# Editing a minibinder against a DUF411 protein

We started with a helical minibinder of 63 residues, docked against a mostly looped surface of its target, a DUF411 domain-containing protein from Alphaproteobacteria. Everything said here about structure and binding comes from computed predictions, not from measurement.

The target: MKTFTRRSALCLGAAALGLVIVPARGNGGGSEVTVWKDPYCGCCGGWIAHMEASGFQVQSVDLEDMEAFKDQRGVPADLRSCHTAEVESYLIEGHVPAAAITALLAARPSAVQGLAVAGMPSGSPGMEGPDGSPADQYDVIAFGEGEQSVFMRFAGKQQL

The starting design: GEEEMREFYRELLEEFPKEEVEEMWEILKDSPKAKRLFRRSKSYGMPLEELYKDMLKLAEDLA

Backbone model:
């Protein structure tokens, strides 16, 4: 059962918004994101919430064998994390900040298959610690056609 | 392996309430699902607290 665990309270986008929500229209606004994850993955939910707060429409699919799925979709083994998503034909692996996804969609590079954040860096979206906790610096890697390159860098959720 | 999961159990006993950890372990120690969840999560570098939360959810479902 997909739940309301997301803040649909912001469906208020309806009224005020016309006001407040001004921001509901980011570059990723309205884009549909499908997320594949293990049923028991708690941190995946945090990433989903981050994406929804950034204006994406997220649907999730629970899978028992994420590794077989990642193999089938071509996620490089060295870039893997707890969930895999897709937006507009790009794969998004792991706790990739919405800002990086928005930049990807604005550029739409033809040689790139997807973006990845390997592992689970502290402070990345969905991996936040208590206020004031140190955050890791990490790369968002673009991958495709057997190549990998640094697309953007972050400390926590802040682009460097 | 089974040795790595036993070490995980010992780590949990040091960090979290003993009774909760022991109850979870009795449910999960021989569960193929728990072994798969453990192995996958460790491969991604999942923090101890997050893995424990996920394992507790699994234990609830299997109990």
């Amino acid at each position: 059962m997909k739940t309301f665990t997301r803040r649909s309270a912001l469906c208020l986008g309806a009224a005020a918004l016309g006001l407040v929500i001004v921001p509901a229209r980011g570059n990723g606004g309205g884009s549909e994101v499908t997320v594949w994850k293990d049923p028991y993955c708690g941190c995946c939910g945090g990433w989903i919430a981050h994406m929804e707060a950034s204006g994406f429409q997220v649907q999730s699919v629970d899978l028992e064998d994420m590794e077989a799925f990642k193999d089938q979709r071509g996620v490089p083994a060295d870039l893997r994390s707890c969930h895999t998503a897709e937006v507009e034909s790009y794969l998004i692996e792991g706790h990739v900040p919405a800002a990086a996804i928005t930049a990807l969609l604005a550029a739409r590079p033809s040689a790139v298959q997807g973006l990845a954040v390997a592992g689970m860096p502290s402070g990345s979206p969905g991996m936040e610690g208590p206020d004031g906790s140190p955050a890791d610096q990490y790369d968002v890697i673009a991958f495709g056609e057997g190549e990998q390159s640094v697309f953007m860098r972050f400390a926590g959720k802040q682009q460097l | 392996g089974e040795e790595e999961m036993r070490e995980f159990y010992r780590e949990l006993l040091e960090e979290f309430p003993k009774e909760e950890v022991e109850e979870m372990w009795e449910i999960l120690k021989d569960s193929p699902k728990a072994k798969r969840l453990f192995r996958r999560s460790k491969s991604y570098g999942m923090p101890l607290e997050e893995l424990y939360k996920d394992m507790l959810k699994l234990a609830e479902d299997l109990a």

The binder's fourth helix lay against target Tyr40, touching it with Asp54, Lys57, Leu58 and Asp61. From the third helix, Arg40 formed a salt bridge with target Asp38, while Tyr44 hydrogen-bonded to target Glu67 and rested on Arg80, Ser81 and Cys82. In the loop between these helices, Met46 and Pro47 met target Met120 and Met127, respectively.

Each round edited the binder's parent sequence, meaning the best design so far, and was judged against it.

## Round 1: Arg40→Lys and Asp54→Asn

The bottom line on Arg40→Lys with Asp54→Asn was essentially unaffected predicted binding. Lysine gave up the salt bridge to target Asp38 and only grazed Glu67. Asparagine, shaped like aspartate but neutral, kept the packing on target Tyr40 and Cys41 and the hydrogen bond to the Gly42 backbone. Neither that salt bridge nor the charge at position 54 seemed essential. The parent stayed.

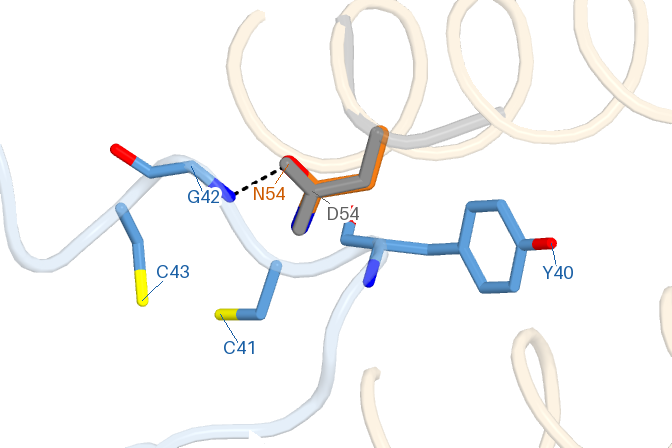
Asp54→Asn beside target Tyr40, Cys41, Gly42 and Cys43, with the old binder overlaid on the new pose; the old side chain is gray, the new one orange and target residues blue. Only one of the repeated predictions is pictured each time, with dashes for its possible hydrogen bonds; some don't hold up in repeat predictions, and the text doesn't count them.

## Round 2: Pro47→Thr and Leu58→Val

With Pro47→Thr and Leu58→Val installed, the design was predicted to be a far inferior binder, and it could not be placed reliably. Proline had touched target Met127, and leucine target Tyr40. Threonine may have loosened the loop, or the shorter valine may have missed the ring; the pairing left this open.

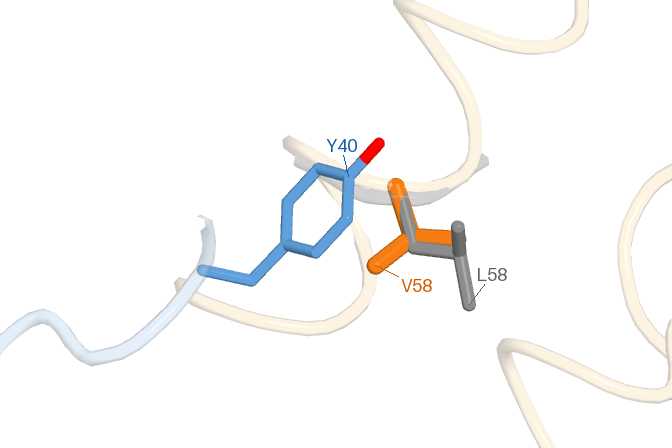
Leu58→Val beside target Tyr40.

## Round 3: Tyr44→Gly and Asp54→Met

Predicted binding after Tyr44→Gly and Asp54→Met was much weaker, with no dependable pose. Glycine removed the side chain that had linked target Glu67 with Arg80 through Cys82, and methionine was poorly suited to replace the hydrogen bond to target Gly42. Either could have been responsible.

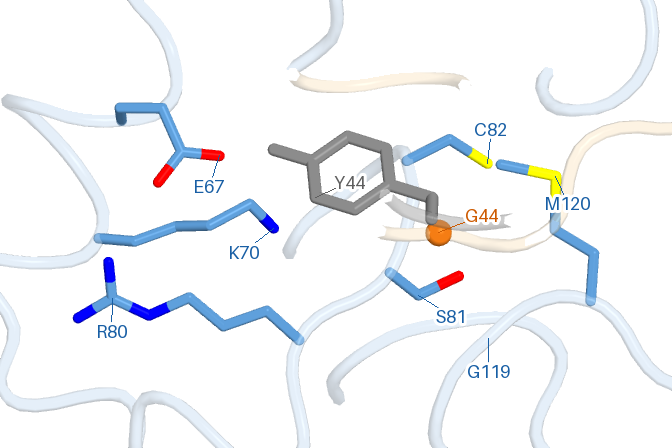
Tyr44→Gly amid target Glu67, Lys70, Arg80, Ser81, Cys82 and Met120.

## Round 4: Leu58→Ala

Following Leu58→Ala, the modelled complex was less stable and its geometry uncertain. Leucine had lain against target Tyr40, and alanine's methyl group was probably too small to cover that ring as well. This time the cost belonged to position 58 alone.

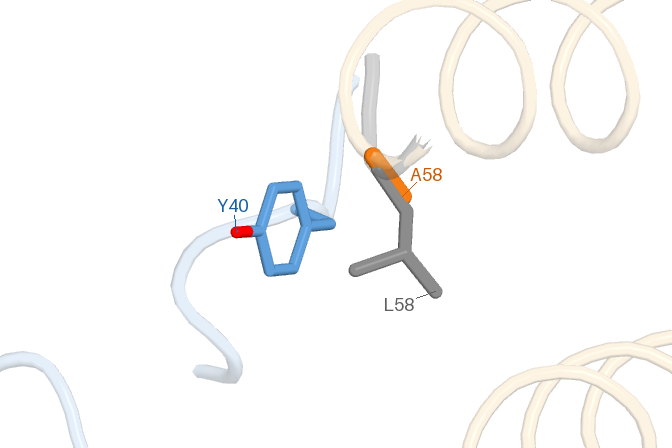
Leu58→Ala near target Tyr40, with the variant superimposed on the earlier pose.

## Round 5: Lys57→Trp

The bottom line on Lys57→Trp was improved predicted binding. Both residues packed against target Tyr40, but tryptophan offered a broad, rigid aromatic face in place of a flexible chain, plausibly a better partner for a tyrosine. The pose also shifted, and binder Leu37 came into contact with the same ring. This became the parent sequence.

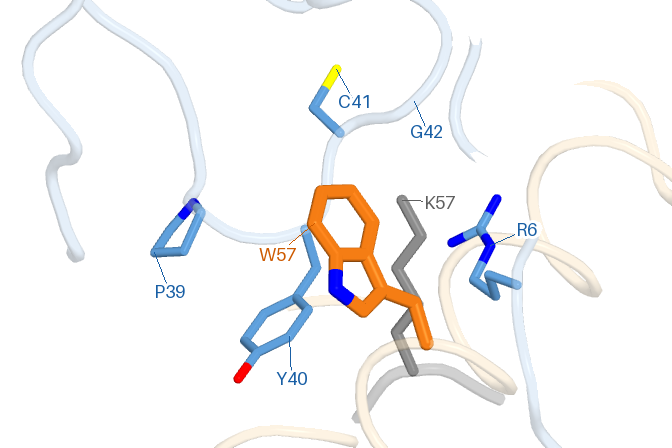
Lys57→Trp with target Arg6, Pro39, Tyr40, Cys41 and Gly42.

## Round 6: Asp61→Ala

With Asp61→Ala installed, we had a far inferior predicted binder, with no trustworthy placement. Aspartate had both touched target Tyr40 and hydrogen-bonded to it. Alanine's side chain could not make that bond, which may have been part of the cost.

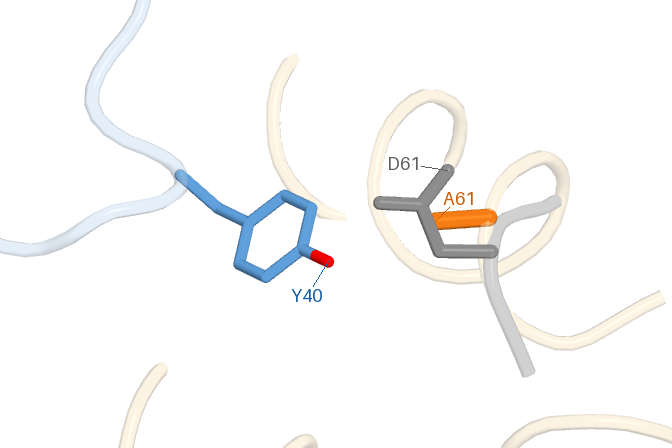
Asp61→Ala next to target Tyr40.

## Round 7: Tyr44→Gln and Lys53→Asp

Binding after Tyr44→Gln and Lys53→Asp was computed to be much weaker, and the pose was unresolved. Glutamine could in principle hydrogen-bond to target Glu67, but lacked the ring that had rested on Arg80 through Cys82. Lys53, in the fourth helix, had made a backbone hydrogen bond with target Arg6, and its replacement reversed a charge. We could not divide the loss between the edits.

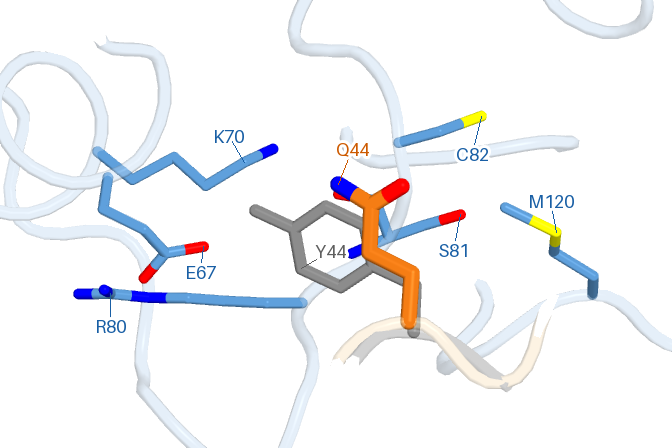
Tyr44→Gln, overlaid on the earlier pose, with target Glu67, Lys70, Arg80, Ser81, Cys82 and Met120.

## Round 8: Glu23→Gln and Asp61→Pro

Following Glu23→Gln and Asp61→Pro, the predicted complex was far less stable, with no settled arrangement. Glu23, in the second helix, had touched target Phe4, and glutamine was a conservative replacement. Proline was the likelier culprit, since it removed the side-chain bond to target Tyr40 and tends to disrupt helices, although it was not tested alone.

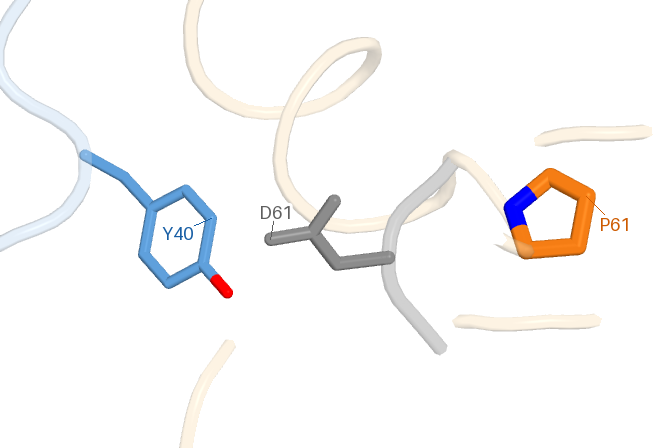
Asp61→Pro beside target Tyr40, with the variant placed on the earlier pose.

## Round 9: Glu60→Asp

The bottom line on Glu60→Asp was practically unchanged predicted binding. In the fourth helix, glutamate had reached target Phe4, whereas the shorter aspartate found no consistent partner. Binder Arg40 also stopped packing against target Asp38. Both contacts appeared dispensable, and we kept the parent.

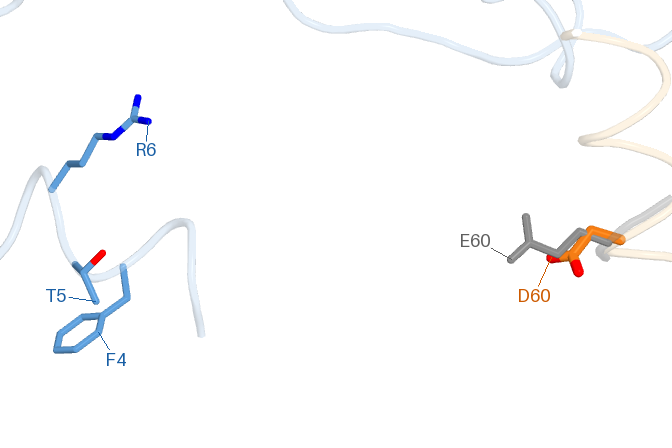
Glu60→Asp near target Phe4, Thr5 and Arg6.

## Round 10: Arg40→Gln

With Arg40→Gln installed, the design was expected to be a far superior binder. Arginine had formed a salt bridge with target Asp38 and a hydrogen bond to the Glu64 backbone. Glutamine surrendered the bridge but bonded to the backbone of target Glu64, Met66 and Glu67. Its amide can both donate and accept hydrogen bonds, which probably suited that stretch of main chain.

Meanwhile, binder Leu37 moved from target Tyr40 to Asp38, and binder Tyr44 gained contact with target Lys70. The new parent sequence carried Gln40 and Trp57.

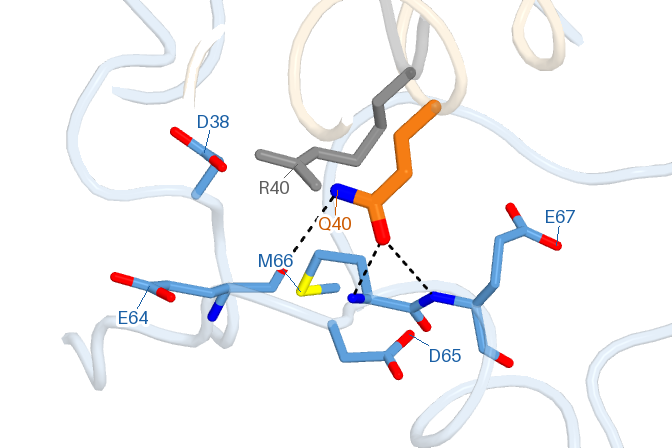
Arg40→Gln with target Asp38 and Glu64 through Glu67.

## Round 11: Asp54→Thr

Predicted binding after Asp54→Thr was much weaker. Threonine still touched target Tyr40 but lost Cys41 and the bond to the Gly42 backbone, perhaps because its branched side chain held its oxygen in the wrong place. Binder Arg36 also left target Glu64. New contacts from binder Leu37 to target Tyr40, and from binder Glu50 to target Cys43, did not compensate.

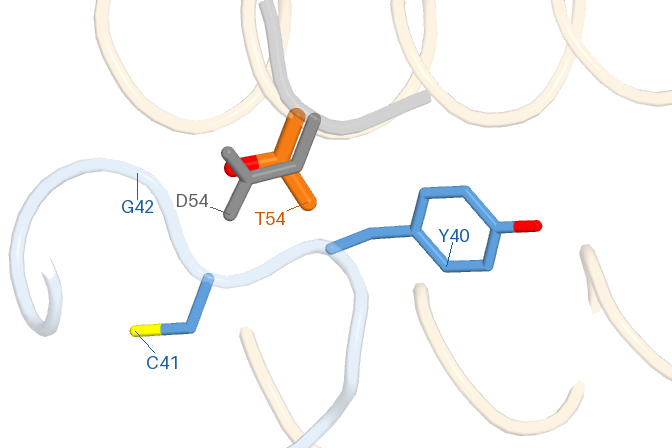
Asp54→Thr against target Tyr40, Cys41 and Gly42.

## Round 12: Leu37→Gln

Following Leu37→Gln, the modelled complex was far less stable, and no convincing pose emerged. Leucine, in the third helix, had packed against target Asp38 in this parent and Tyr40 in the previous one. A polar amide was presumably a poor substitute for that hydrophobic surface.

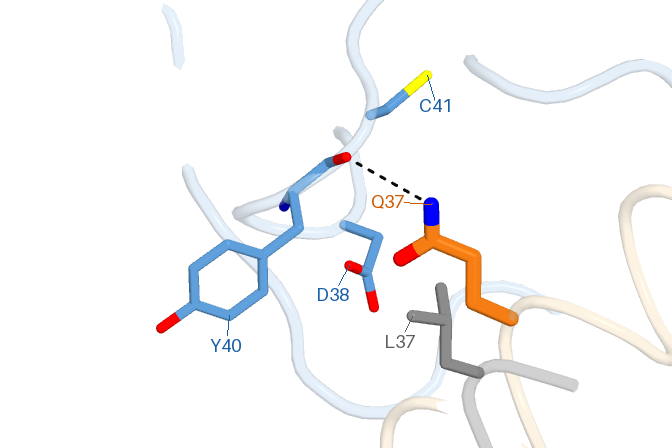
Leu37→Gln near target Asp38, Tyr40 and Cys41.

## Round 13: Asp54→Arg

The bottom line on Asp54→Arg was much poorer predicted binding. Arginine kept the packing on target Tyr40 and Cys41 and even added a salt bridge to Asp38. But the Gly42 backbone bond disappeared, as it had with threonine, and binder Arg36 and Leu37 lost their packing on target Glu64 and Asp38. That backbone bond seemed to matter more than the new charge pair.

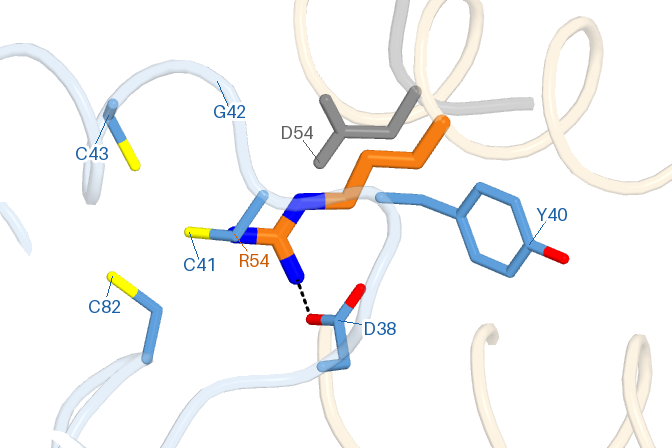
Asp54→Arg among target Asp38, Tyr40, Cys41, Gly42, Cys43 and Cys82.

## Round 14: Asp61→His

With Asp61→His installed, the prediction was for a far inferior binder. Histidine hydrogen-bonded to target Tyr40 and packed against it, as aspartate had, so the contacts did not explain the drop. Taken with the alanine result, it suggested a need for aspartate's particular size or charge.

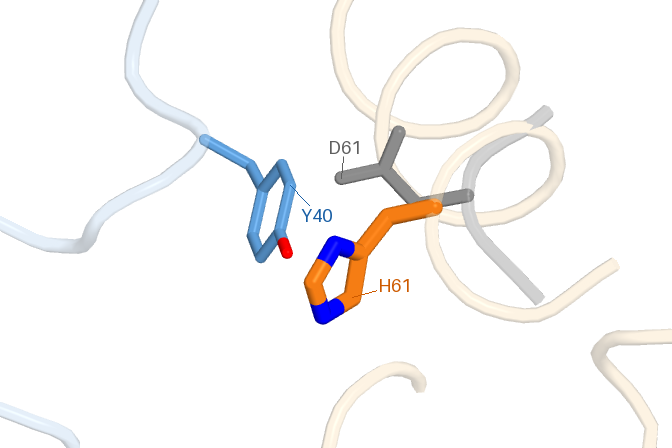
Asp61→His alongside target Tyr40.

## Round 15: Gln40→Lys

Computed binding after Gln40→Lys was weaker. Lysine merely leaned on target Glu67, giving up the backbone bonds to Glu64, Met66 and Glu67, and binder Leu37 lost target Asp38. Even among these acidic residues, a positive charge apparently could not replace a well-placed amide.

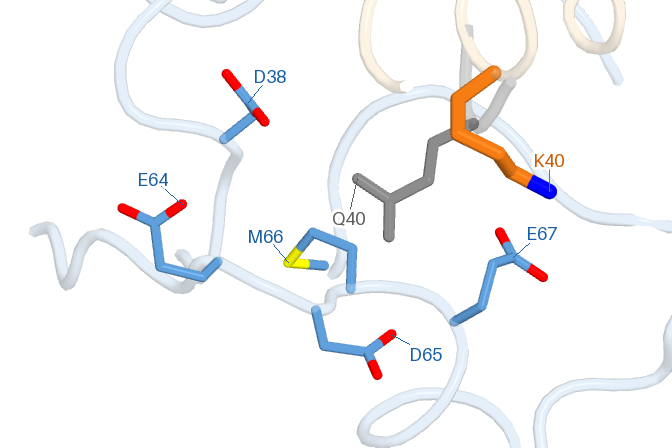
Gln40→Lys with target Asp38 and Glu64 through Glu67.

## Round 16: Leu37→Ile

Following Leu37→Ile, the complex was predicted to be about equally stable. Isoleucine kept the contact with target Asp38 and added Tyr40. Binder Arg36 gained a salt bridge and a backbone bond to target Glu64, and binder Tyr44 reached target Met120, without any clear benefit. Set beside glutamine, this suggested that hydrophobic character mattered more here than exact shape. The parent stayed.

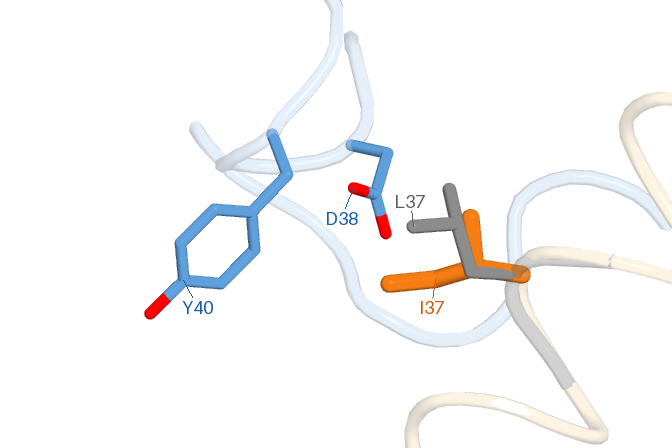
Leu37→Ile near target Asp38 and Tyr40, with the old binder overlaid on the new pose.

## Round 17: Gln40→Arg and Ser43→Arg

The bottom line on Gln40→Arg with Ser43→Arg was improved predicted binding. The restored Arg40 traded glutamine's backbone bonds for one to the backbone of target Tyr40. In the same helix, Ser43 had scarcely reached target Glu67, whereas the long, positive arginine packed against it. Binder Arg36 formed salt bridges with target Asp38 and Glu64, Leu37 returned from target Asp38 to Tyr40, and Tyr44 left target Lys70.

This became the parent sequence. It differed from the round 5 design only at position 43, so Arg43 accounted for the gain over that design. Whether it would work as well beside Gln40 went untested.

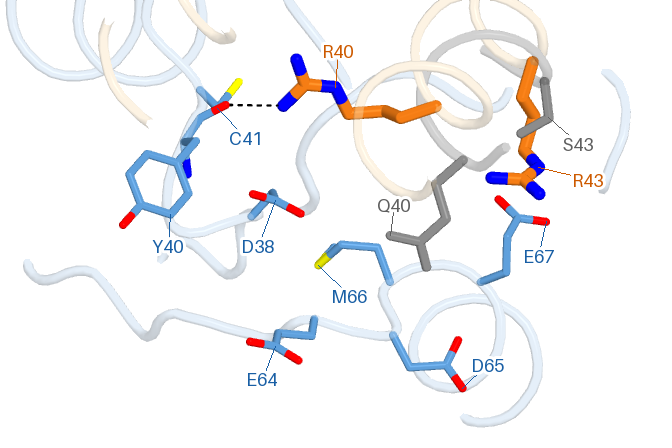
Gln40→Arg and Ser43→Arg with target Asp38, Tyr40, Cys41 and Glu64 through Glu67.

## Round 18: Arg43→Ala and Tyr44→Val

With Arg43→Ala and Tyr44→Val installed, the design was modelled as a far inferior binder. Alanine hardly reached target Glu67, and valine lost the hydrogen bond to it while still packing on Arg80, Ser81, Cys82 and Met120. The pose shifted: binder Arg36 lost its bridge to target Asp38, Arg40 exchanged its bond to target Tyr40 for packing on Asp38, and Trp57 left target Cys41. Releasing Glu67 was a plausible cause, though neither edit could be blamed alone.

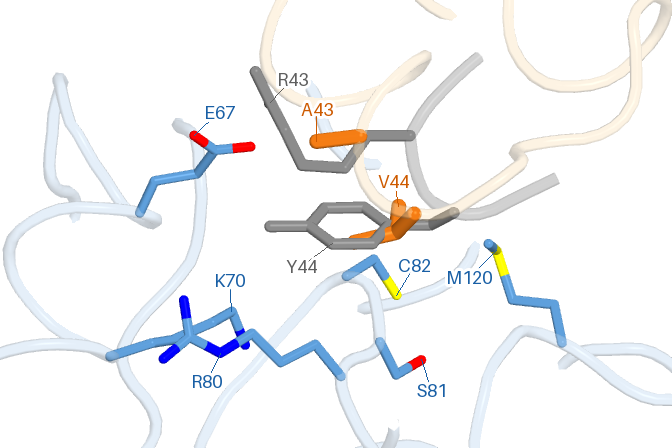
Arg43→Ala and Tyr44→Val with target Glu67, Lys70, Arg80, Ser81, Cys82 and Met120.

## The final design

The best design came from round 17: GEEEMREFYRELLEEFPKEEVEEMWEILKDSPKAKRLFRRSKRYGMPLEELYKDMLWLAEDLA

It differed from the start only by Ser43→Arg and Lys57→Trp. Its predicted binding was far better, and its interface was modelled with confidence.

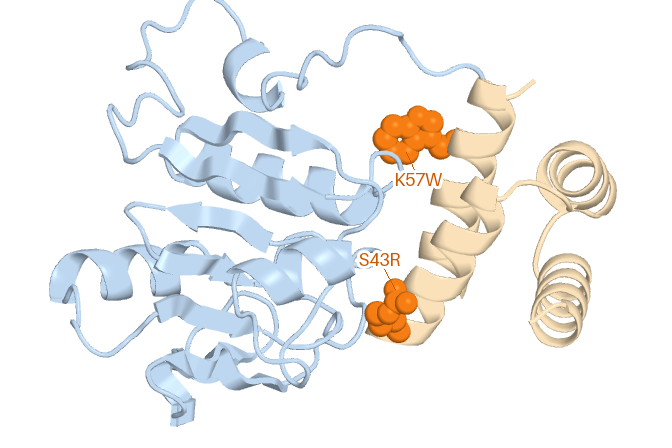
The final complex, with the target pale blue, the binder pale orange and side chains changed from the start as orange spheres.

## What the target wanted

The predictions favored surrounding target Tyr40, with an aromatic tryptophan at binder position 57, leucine at 58, leucine or isoleucine at 37, and aspartate at 61. Position 54 called for a short polar side chain able to bond to the target's Gly42 backbone: aspartate, or apparently asparagine.

Along the target's acidic patch, they favored Arg43 and Tyr44 holding Glu67, with the tyrosine also covering Arg80 through Cys82, although position 44 was never edited alone. Binder Arg36 bridged target Asp38 and Glu64. At position 40, glutamine was preferred beside Ser43, while arginine served in the best design beside Arg43. Binder Met46 and Pro47 covered the target's Met120 and Met127, but their individual worth remained unknown.

The predictions argued against shrinking Leu58, making position 37 polar, replacing Asp61 or giving up the Gly42 backbone bond. They also discouraged adding salt bridges for their own sake, since a new charge pair was no guarantee of stronger predicted binding.